# Mutating an antibody against an Aurantimonas NTF2-family protein

A tryptophan stands out at this binding site, its broad aromatic ring lying just beyond a tight, acidic turn between two strands. It belongs to the target, a nuclear transport factor 2 family protein from Aurantimonas sp. CSK15Z-1, whose sequence here may represent a single domain. All structures and binding effects below were computed with a model rather than measured.

Target: MSDIEFAVRRFVEAFNASDWSGLAGLLAEDVAYDPAGGERLIGRQAVHEHLALQARKGRRTLEDLAVFRTEDAPRAALECTLRLDAAPDGARTRRAAALFFDIDDGWISRITAYERPAG

Starting antibody Fv: VH: QVQLQESGAELVRPGASVKLSCKASGYTFTDFNINWVKQRPGQGLEWIGNIYPGSGSTNYNQKFKDKATLTVDKSSNTAYIQLSSPTSEDSAVYYCTRQNFYENYWGQGTTLTVSA VL: DIQLTQSPALMSASPGEKVTMTCSASSSVNAVYWYQQKPRSSPKPWIYLTSNLQSGVPARFSGSGSGTSYSLTISSMEAEDAATYYCQQANSKPKTFGGGTKLELK

Here is the predicted structure of the unmutated complex.
């Protein structure tokens, strides 16, 4: 298993376990994160804080996973369904999503997230 | 059995460009970065940069950006470091490595001597 | 750049003594790596991700730490442990190494 495939697997496991500290441990110190909405975040701590804050709005789970890898770059794409079980009343939504990862020596150096708009 | 086999010792004159090699075996060469590390005699270790063989994409330590050029030959599973305009400061052992957060393989090192 | 400062630069220990050396980072890192190097040899990976021993490393070695402060400990010095030890952070670019701790047999 390549570094790239392994990094994506560990990311998904940490995300779905709501293990934000463990997920941060997979990130390069200067990671760049482009969330589906809002401005780019730079740095492991900023991404960690952002994900923890998003978790207070409800539990988010990545489902229906398909991982794609390019042959000629240290990048991967994750196509998935993002499930949100919203606080406080537990309303559930599901959106098509994609995450793109850049990997450098096993560390996640960039994440770009896309979600299908609410509708 | 991951192996990184480096080229033999080199003796060069100042200003004569030199290219050192690192032949990889025992794994899929295009799946992992190759890093280069410099060690001067009696000195510590300095990271020069890395290269992803699948694309040729590089990251350089700013200190070495105008000194070192990293390349690969995918057909021979070989990584290269080229040193421009060598001076006595470039006399060192040069290592190639394959490192991620849990695997760490080192070549045996290539000694470069730049004669005064 | 994250500077790693190793202390002490030079130390001696008799067989059986406990040895502790430190690696201090100029800003927080997520983990450090340790290397053992003997004369005329390449650095050997020794400890990865702060506390995990590489294959073949004797159990008398341990690593610990977090944030900016890390250490390598030998619970009971043996003659073969005389070497120079380097720490490294690899998560922030450029990757950086400490200046080394030379451990001599007393």
């Amino acid at each position: 298993m390549s570094d790239i495939e392994f990094a994506v697997r560990r990311f998904v496991e940490a995300f779905n376990a709501s293990d934000w500290s463990g997920l941060a441990g997979l990130l390069a110190e200067d990671v760049a994160y482009d969330p589906a909405g809002g401005e780019r975040l730079i740095g492991r701590q900023a991404v960690h804080e952002h994900l923890a804050l998003q978790a207070r709005k409800g539990r988010r789970t990545l489902e229906d996973l398909a991982v794609f890898r390019t042959e000629d770059a240290p990048r991967a794409a994750l196509e998935c369904t993002l499930r949100l079980d919203a606080a406080p009343d537990g309303a559930r939504t599901r959106r098509a999503a994609a995450l793109f990862f850049d990997i450098d020596d096993g560390w996640i150096s960039r994440i770009t997230a896309y979600e299908r708009p609410a509708g | 059995q991951v192996q990184l086999q480096e080229s033999g010792a080199e003796l060069v004159r100042p200003g004569a460009s030199v290219k050192l090699s690192c032949k990889a075996s025992g794994y899929t060469f295009t799946d992992f970065n190759i890093n280069w590390v410099k060690q001067r005699p009696g000195q510590g270790l300095e990271w020069i940069g890395n290269i992803y063989p699948g694309s040729g994409s590089t990251n350089y330590n700013q200190k070495f950006k105008d000194k070192a050029t990293l390349t690969v030959d995918k057909s021979s599973n070989t990584a290269y470091i080229q040193l421009s305009s060598p001076t006595s400061e470039d006399s060192a052992v040069y290592y190639c490595t394959r490192q991620n957060f849990y695997e760490n393989y080192w070549g045996q090192g290539t000694t470069l001597t730049v004669s005064a | 750049d994250i500077q790693l400062t190793q202390s002490p630069a030079l130390m001696s220990a008799s067989p059986g003594e406990k040895v502790t050396m430190t690696c201090s980072a100029s800003s927080s890192v997520n983990a450090v790596y340790w290397y053992q190097q003997k004369p005329r040899s390449s650095p050997k990976p020794w400890i990865y991700l702060t506390s995990n021993l590489q294959s073949g490393v004797p159990a008398r070695f341990s690593g610990s730490g977090s944030g900016t402060s890390y250490s390598l400990t030998i619970s009971s010095m043996e003659a073969e442990d005389a070497a120079t030890y380097y720490c490294q952070q690899a998560n922030s670019k450029p990757k950086t190494f400490g200046g080394g701790t030379k451990l001599e047999l007393k």

Antibody residues carry H: or L: for the heavy or light chain and are numbered sequentially along each. Unprefixed residues belong to the target. Each candidate was made from, and compared with, the template, meaning the best design so far.

Initially, H:Phe101, L:Asn30 and L:Asn91 lay against the tryptophan, Trp107. H:Asn33, H:Asn35, H:Asn50 and H:Asn59 formed a hydrogen-bond network with Asp104 and Asp105 at the turn, while L:Lys93 and L:Lys95 supplied salt bridges.

## 1. H:F32L/H:F101V

With H:F32L/H:F101V, the modelled interface deteriorated. In CDR-H1, leucine kept the phenylalanine's contact with Asp3 but lost Ser2. In CDR-H3, valine still touched Gly106 and Trp107. Elsewhere, H:Asn59 lost its hydrogen bond to Asp104, and L:Asn91 stopped packing against Glu29. The smaller side chains may have filled the interface less well.

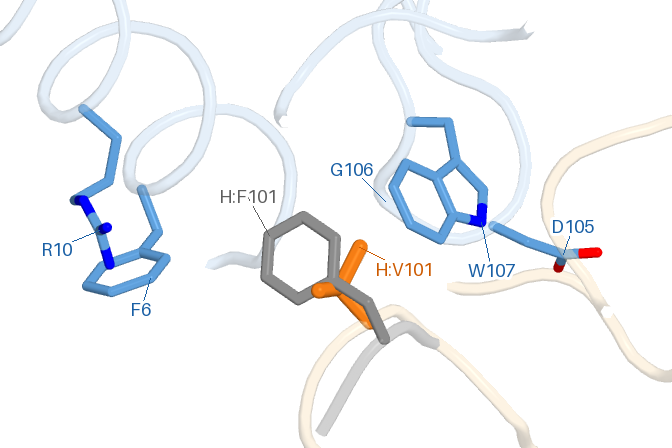
H:F101V near Arg10, Gly106 and Trp107, with the old side chain gray, the new one orange and target residues blue. These views use one predicted model apiece and draw its polar contacts as dashes; the text goes by what most predictions agree on, which may be fewer bonds.

## 2. H:F32W/H:N50D/L:S92I

H:F32W/H:N50D/L:S92I was far less likely to bind, by the model, which could not place it reliably. H:Asn50 in CDR-H2 had hydrogen-bonded to Asp104 and Asp105, so an aspartate there would probably be repelled. Extra bulk from tryptophan beside Ser2 and Asp3, or isoleucine beside Glu29, may also have contributed.

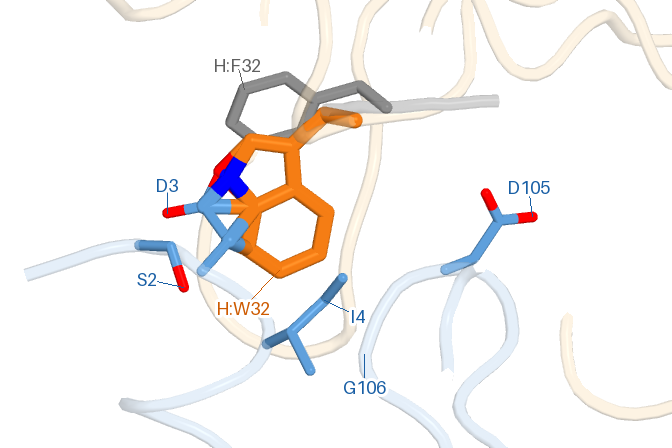
H:F32W near Ser2, Asp3 and Ile4.

## 3. H:N33D/H:Y52I/H:Y102I

H:N33D/H:Y52I/H:Y102I was predicted to diminish binding sharply, and no dependable complex emerged. H:Asn33 in CDR-H1 had hydrogen-bonded to Asp104 and Asp105. Aspartate has nearly the same shape, but replaces a hydrogen-bond donor with negative charge. The isoleucines also removed the H:Tyr52 ring, which had engaged Arg69, Ala73 and Pro74, and the H:Tyr102 ring beside Phe6.

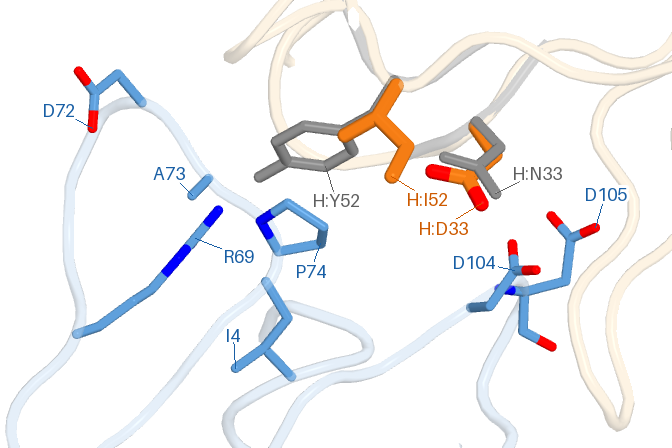
H:Y52I and H:N33D, laid onto the template's pose, near Arg69, Pro74, Asp104 and Asp105.

## 4. H:N50H/H:F101E/L:K93R

The modelled interface deteriorated severely with H:N50H/H:F101E/L:K93R, leaving the binding position uncertain. Glutamate replaced a ring that had covered Gly106 and Trp107, bringing negative charge near the acidic turn. Histidine and arginine could also have disturbed the geometry of the H:Asn50 hydrogen bonds and the L:Lys93 salt bridge to Asp104.

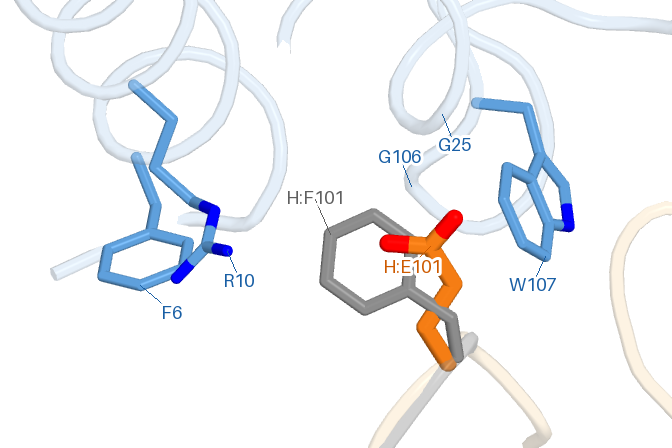
H:F101E, laid onto the template's pose, near Gly25, Gly106 and Trp107.

## 5. H:T30Q/H:N33D

For H:T30Q/H:N33D, predicted binding fell steeply, without a trustworthy pose. H:Thr30 in CDR-H1 had made no consistent target contact, so suspicion fell on the aspartate, which would face Asp104 and Asp105 with a like charge.

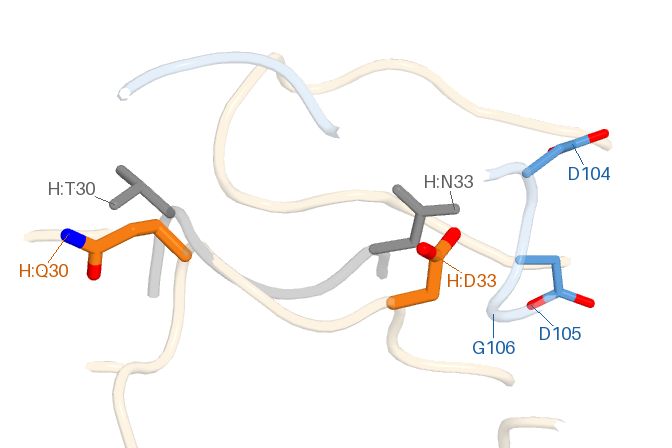
H:N33D and H:T30Q, shown with Asp104, Asp105 and Gly106.

## 6. L:N30M/L:Y33N

L:N30M/L:Y33N left predicted binding essentially unchanged. In CDR-L1, methionine kept the asparagine's contact with Trp107 and also reached Gly25 and Arg44. The other mutation gave up a tyrosine's glancing touch on Trp107, while H:Tyr52 gained a hydrogen bond to the Ala73 backbone. These changes may have cancelled out or simply mattered little.

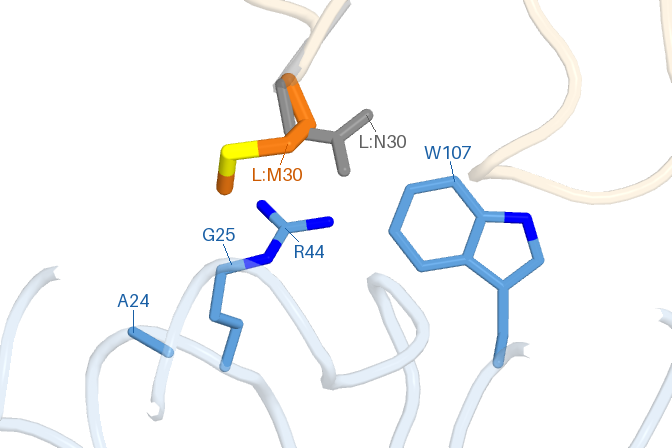
L:N30M near Gly25, Arg44 and Trp107.

## 7. H:G54N/H:S55N

By the model, H:G54N/H:S55N was less likely to bind. These CDR-H2 positions had only grazed the target loop around Asp72. Both asparagines now packed against Asp72 and hydrogen-bonded to its backbone. H:Asn54 also bonded to the Glu71 backbone, and H:Tyr102 to Arg10. These gains did not explain the decline, though losing a flexible glycine might have strained the antibody loop.

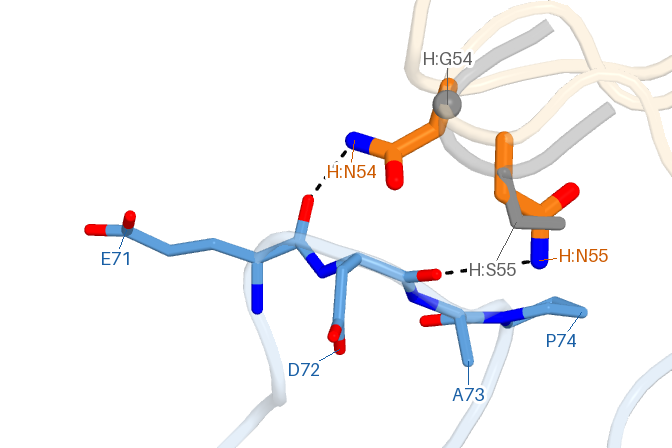
H:S55N and H:G54N beside Glu71, Asp72, Ala73 and Pro74.

## 8. H:S55Y/H:Y102F

H:S55Y/H:Y102F was predicted to diminish binding. Tyrosine rested on Asp72, which serine had only brushed. Phenylalanine in CDR-H3 retained the contact with Phe6 and added Arg10, though it lacked a hydroxyl to offer that arginine. The contacts gave no clear reason for the loss.

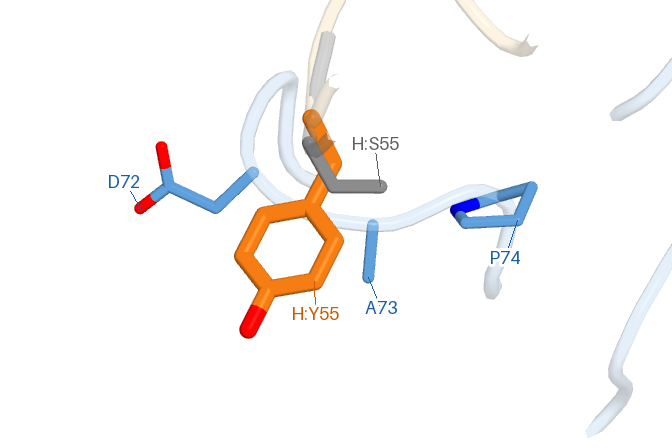
H:S55Y beside Asp72, Ala73 and Pro74.

## 9. H:Q99I/H:F101R/L:N91S

The modelled interface improved with H:Q99I/H:F101R/L:N91S, which became the template. H:Arg101 preserved the packing on Gly106 and Trp107, extended it to Leu26, and hydrogen-bonded to the Gly25 backbone. Its own backbone bonded to that of Asp105. Arginine combines a long stem for packing with a hydrogen-bonding tip, which may have outweighed its proximity to the positive Arg10.

In CDR-L3, L:Ser91 gave up the asparagine's contacts with Leu27, Ala28 and Arg44, but remained against Trp107 and hydrogen-bonded to Glu29. Nearby, L:Ser28 gained a hydrogen bond to Arg44. H:Ile99, like the glutamine before it, scarcely reached Asp105. No mutation could be credited individually.

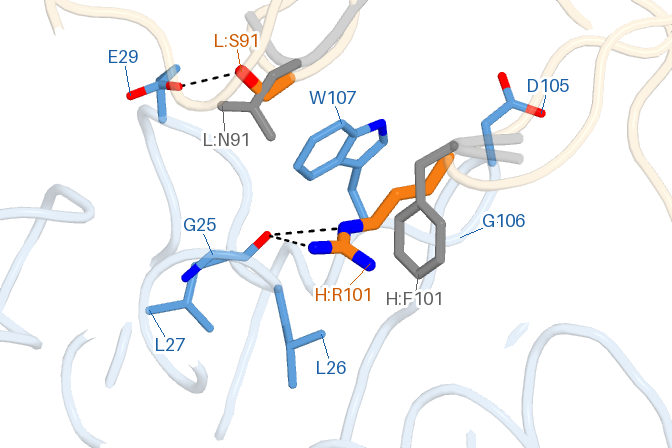
H:F101R and L:N91S among Gly25, Leu26, Glu29, Asp105 and Trp107.

## 10. H:N33D/L:S92Q

H:N33D/L:S92Q was much less likely to bind, by the model, and its placement was unreliable. Glutamine lengthened a CDR-L3 side chain beside Glu29, but repulsion from Asp104 and Asp105 was the likelier cause. H:N33D had now accompanied a large predicted loss with three different sets of partners, although it was never tested alone.

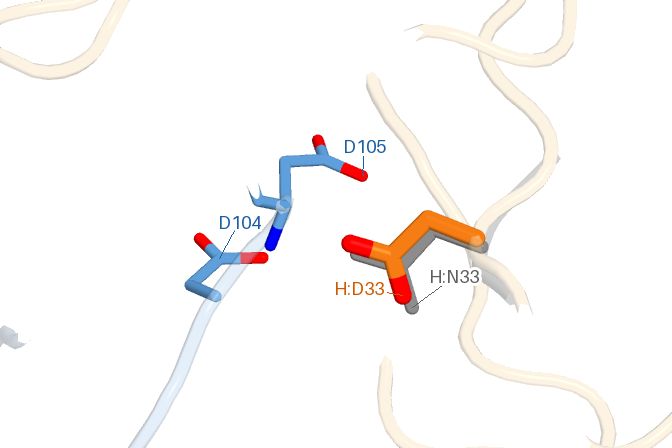
H:N33D, laid onto the template's pose, beside Asp104 and Asp105.

## 11. H:Y52E/L:S28H

The modelled interface held about level with H:Y52E/L:S28H, so the template stayed. H:Glu52 kept the tyrosine's contact with Pro74 but lost Ile4, Ala73 and the hydrogen bond to Arg69. In CDR-L1, histidine retained the serine's hydrogen bond to Arg44, packed against it and also bonded to Glu29. Either these gains compensated, or the tyrosine mattered less than its contacts suggested.

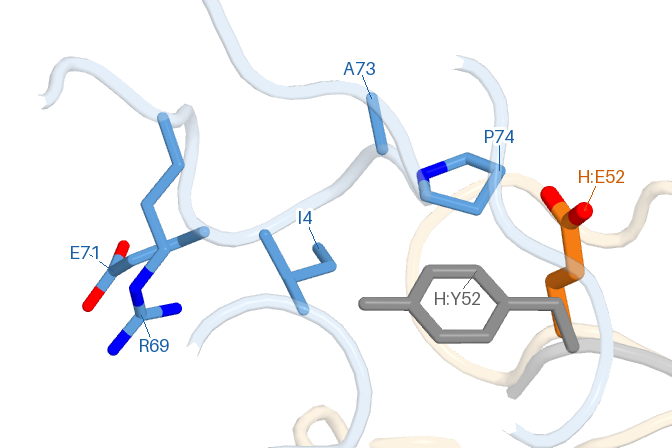
H:Y52E near Ile4, Arg69, Ala73 and Pro74.

## 12. H:Y52R/H:N100M/L:S91K

H:Y52R/H:N100M/L:S91K was predicted to diminish binding drastically, with no credible pose. Arginine would bring positive charge near Arg69, and methionine could not reproduce the polar amide of H:Asn100, which had hydrogen-bonded to Asp3. Lysine might complement Glu29 in charge, yet be too large for the serine's place beside Trp107.

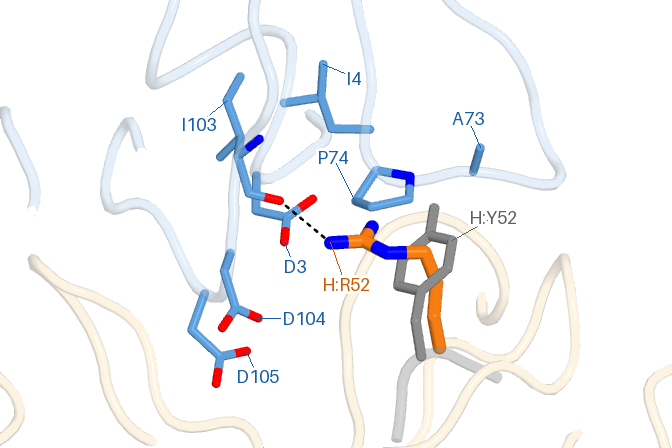
H:Y52R near Ile4, Pro74, Asp104 and Asp105.

## 13. H:F32H/L:A31P

H:F32H/L:A31P was predicted to boost binding and was carried forward. Histidine kept a ring against Asp3, touched Ser2 and added a hydrogen bond to Asp3 that phenylalanine could not make. A compact, polar ring plausibly suited this acidic spot better than the leucine or tryptophan tried earlier.

In CDR-L1, proline packed against Trp107, where alanine had made no lasting contact, and L:Ala90 now packed there too. Proline rings often stack well on aromatics. The loop also traded hydrogen bonds, losing those from L:Ser28 to Arg44 and from L:Asn30 to Ala24 and Gly25, while the L:Asn30 backbone gained Arg44. Either mutation could have driven the improvement.

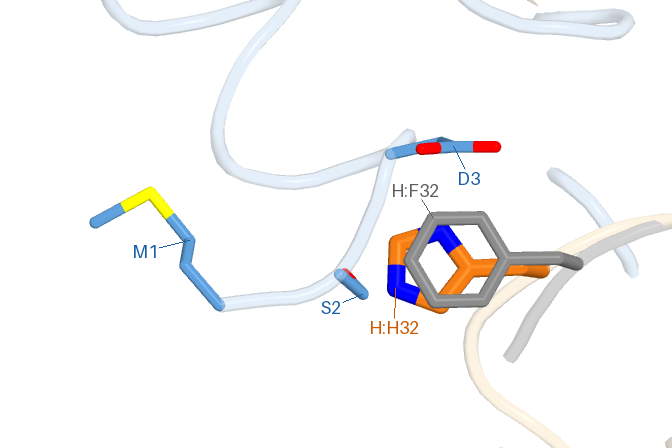
H:F32H beside Met1, Ser2 and Asp3.

## 14. H:S57Q/H:Y102E

H:S57Q/H:Y102E was more likely to bind, by the model, and took over as the template. H:Glu102 exchanged the tyrosine's packing on Phe6, Arg10 and Gly106 for a salt bridge with Arg10. The isoleucine and phenylalanine tried there could offer no such charge pairing.

In CDR-H2, glutamine reached Pro74, whereas serine had made no regular contact. H:Thr30 and H:Tyr52 also engaged Glu71, although H:Asn100 and H:Arg101 lost contacts with Asp105. The salt bridge was an attractive explanation, but its effect was not isolated.

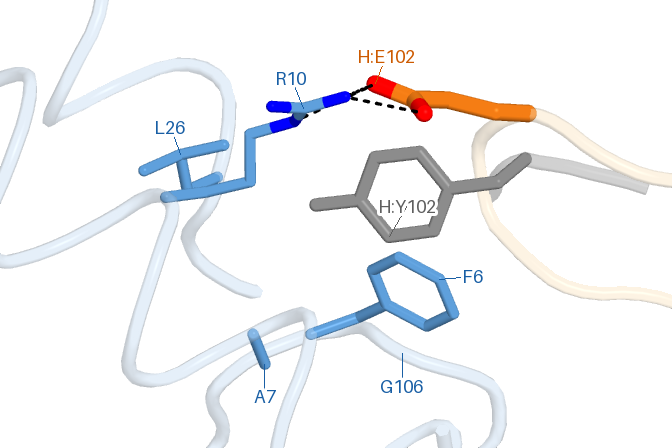
H:Y102E near Phe6, Arg10 and Gly106.

## 15. H:N35K/H:Y52F/L:S91Y

Predicted binding dropped sharply with H:N35K/H:Y52F/L:S91Y, and the model found no convincing arrangement. H:Asn35 had hydrogen-bonded to Asp105, and lysine might not fit there despite its complementary charge. Phenylalanine removed the H:Tyr52 hydroxyl near Arg69 and Glu71, while tyrosine at L:91 may have crowded Glu29 and Trp107.

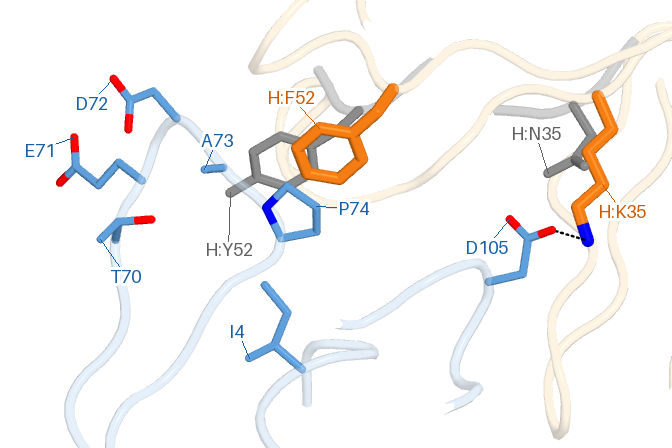
H:Y52F and H:N35K near Glu71, Ala73, Pro74 and Asp105.

## 16. H:D31T/L:A90L

With H:D31T/L:A90L, the modelled interface deteriorated greatly. H:Asp31 had packed against Ser2 and shared a backbone hydrogen bond with Asp3, but threonine only skimmed them. L:Leu90 still touched Trp107 but lost the alanine's backbone hydrogen bond to it. H:His32 lost its bond to Asp3, contacts with Glu71 thinned, and H:Glu103 came near the like-charged Asp3. Together, these changes suggested that the antibody had shifted, perhaps to accommodate the larger leucine.

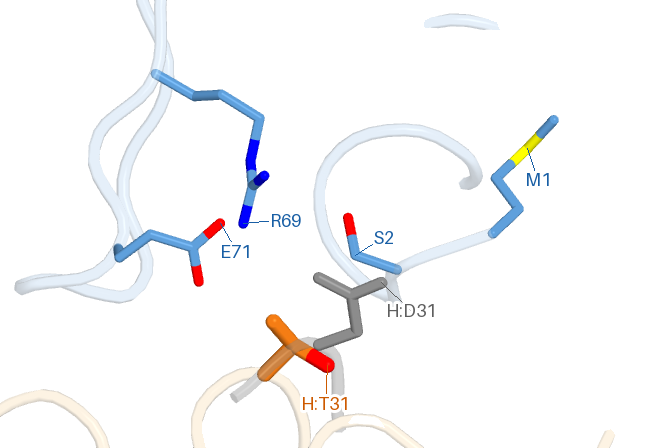
H:D31T near Ser2, Arg69 and Glu71.

## 17. H:T30W/H:S55E/L:N30K

H:T30W/H:S55E/L:N30K made no appreciable difference to predicted binding and was not retained. Tryptophan added a hydrogen bond to the threonine's contact with Glu71, and H:Gln57 gained one to the Asp72 backbone. Glutamate, however, placed like charge against Asp72, possibly offsetting these gains. L:Lys30 kept the asparagine's hydrogen bonds to Glu29 and Arg44, which ran through the antibody backbone.

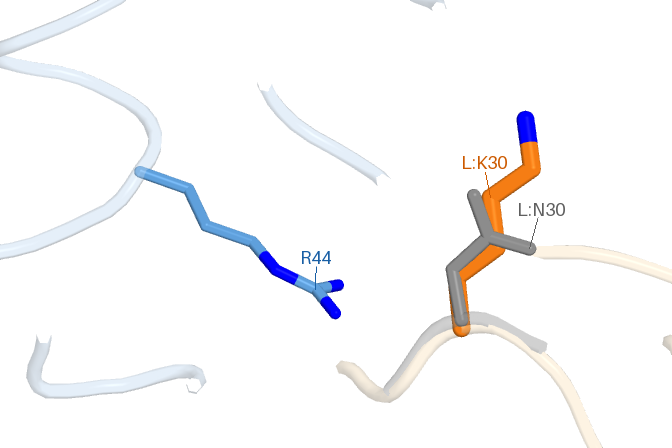
L:N30K beside Arg44.

## What the predictions favor

Candidate 14 was the best overall, combining H:F32H/H:S57Q/H:Q99I/H:F101R/H:Y102E/L:A31P/L:N91S. The model placed it confidently and predicted it to be far more likely to bind than the starting antibody.

Final design: VH: QVQLQESGAELVRPGASVKLSCKASGYTFTDHNINWVKQRPGQGLEWIGNIYPGSGQTNYNQKFKDKATLTVDKSSNTAYIQLSSPTSEDSAVYYCTRINREENYWGQGTTLTVSA VL: DIQLTQSPALMSASPGEKVTMTCSASSSVNPVYWYQQKPRSSPKPWIYLTSNLQSGVPARFSGSGSGTSYSLTISSMEAEDAATYYCQQASSKPKTFGGGTKLELK

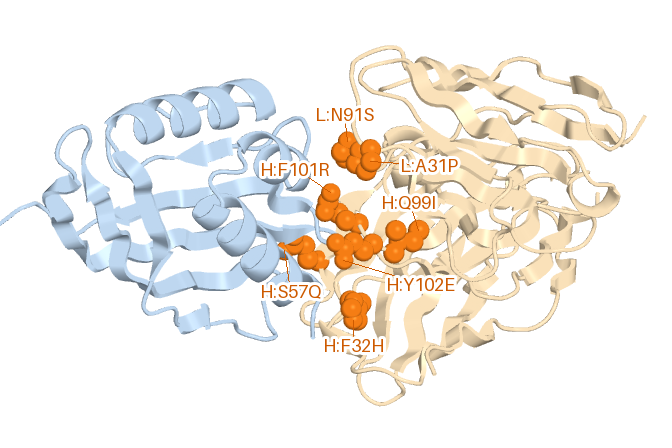
The final complex, with the target pale blue, the antibody pale orange and side chains that differ from the start as orange spheres.

Because mutations always came in groups, the preferences for individual positions are inferences. At Asp104 and Asp105, the predictions favored keeping neutral hydrogen-bond donors, the asparagines at H:33, H:35, H:50 and H:59, backed by lysines at L:93 and L:95. Around Trp107, they favored a long, hydrogen-bonding arginine at H:101 and compact residues on the light chain: proline at L:31, alanine at L:90 and serine at L:91.

Near Asp3, the preferred design offered polar partners, histidine at H:32 and asparagine at H:100, beside the retained H:Asp31. It met Arg10 with glutamate at H:102 and Pro74 with tyrosine at H:52 and glutamine at H:57. Positions H:52, L:28 and L:30 appeared to allow some variation.

The predictions argued most strongly against negative charge facing the acidic turn, particularly at H:33, and also against bulky side chains at L:90 and L:91. Enlarging H:54 or H:55 to reach the Asp72 loop added contacts but brought no predicted benefit.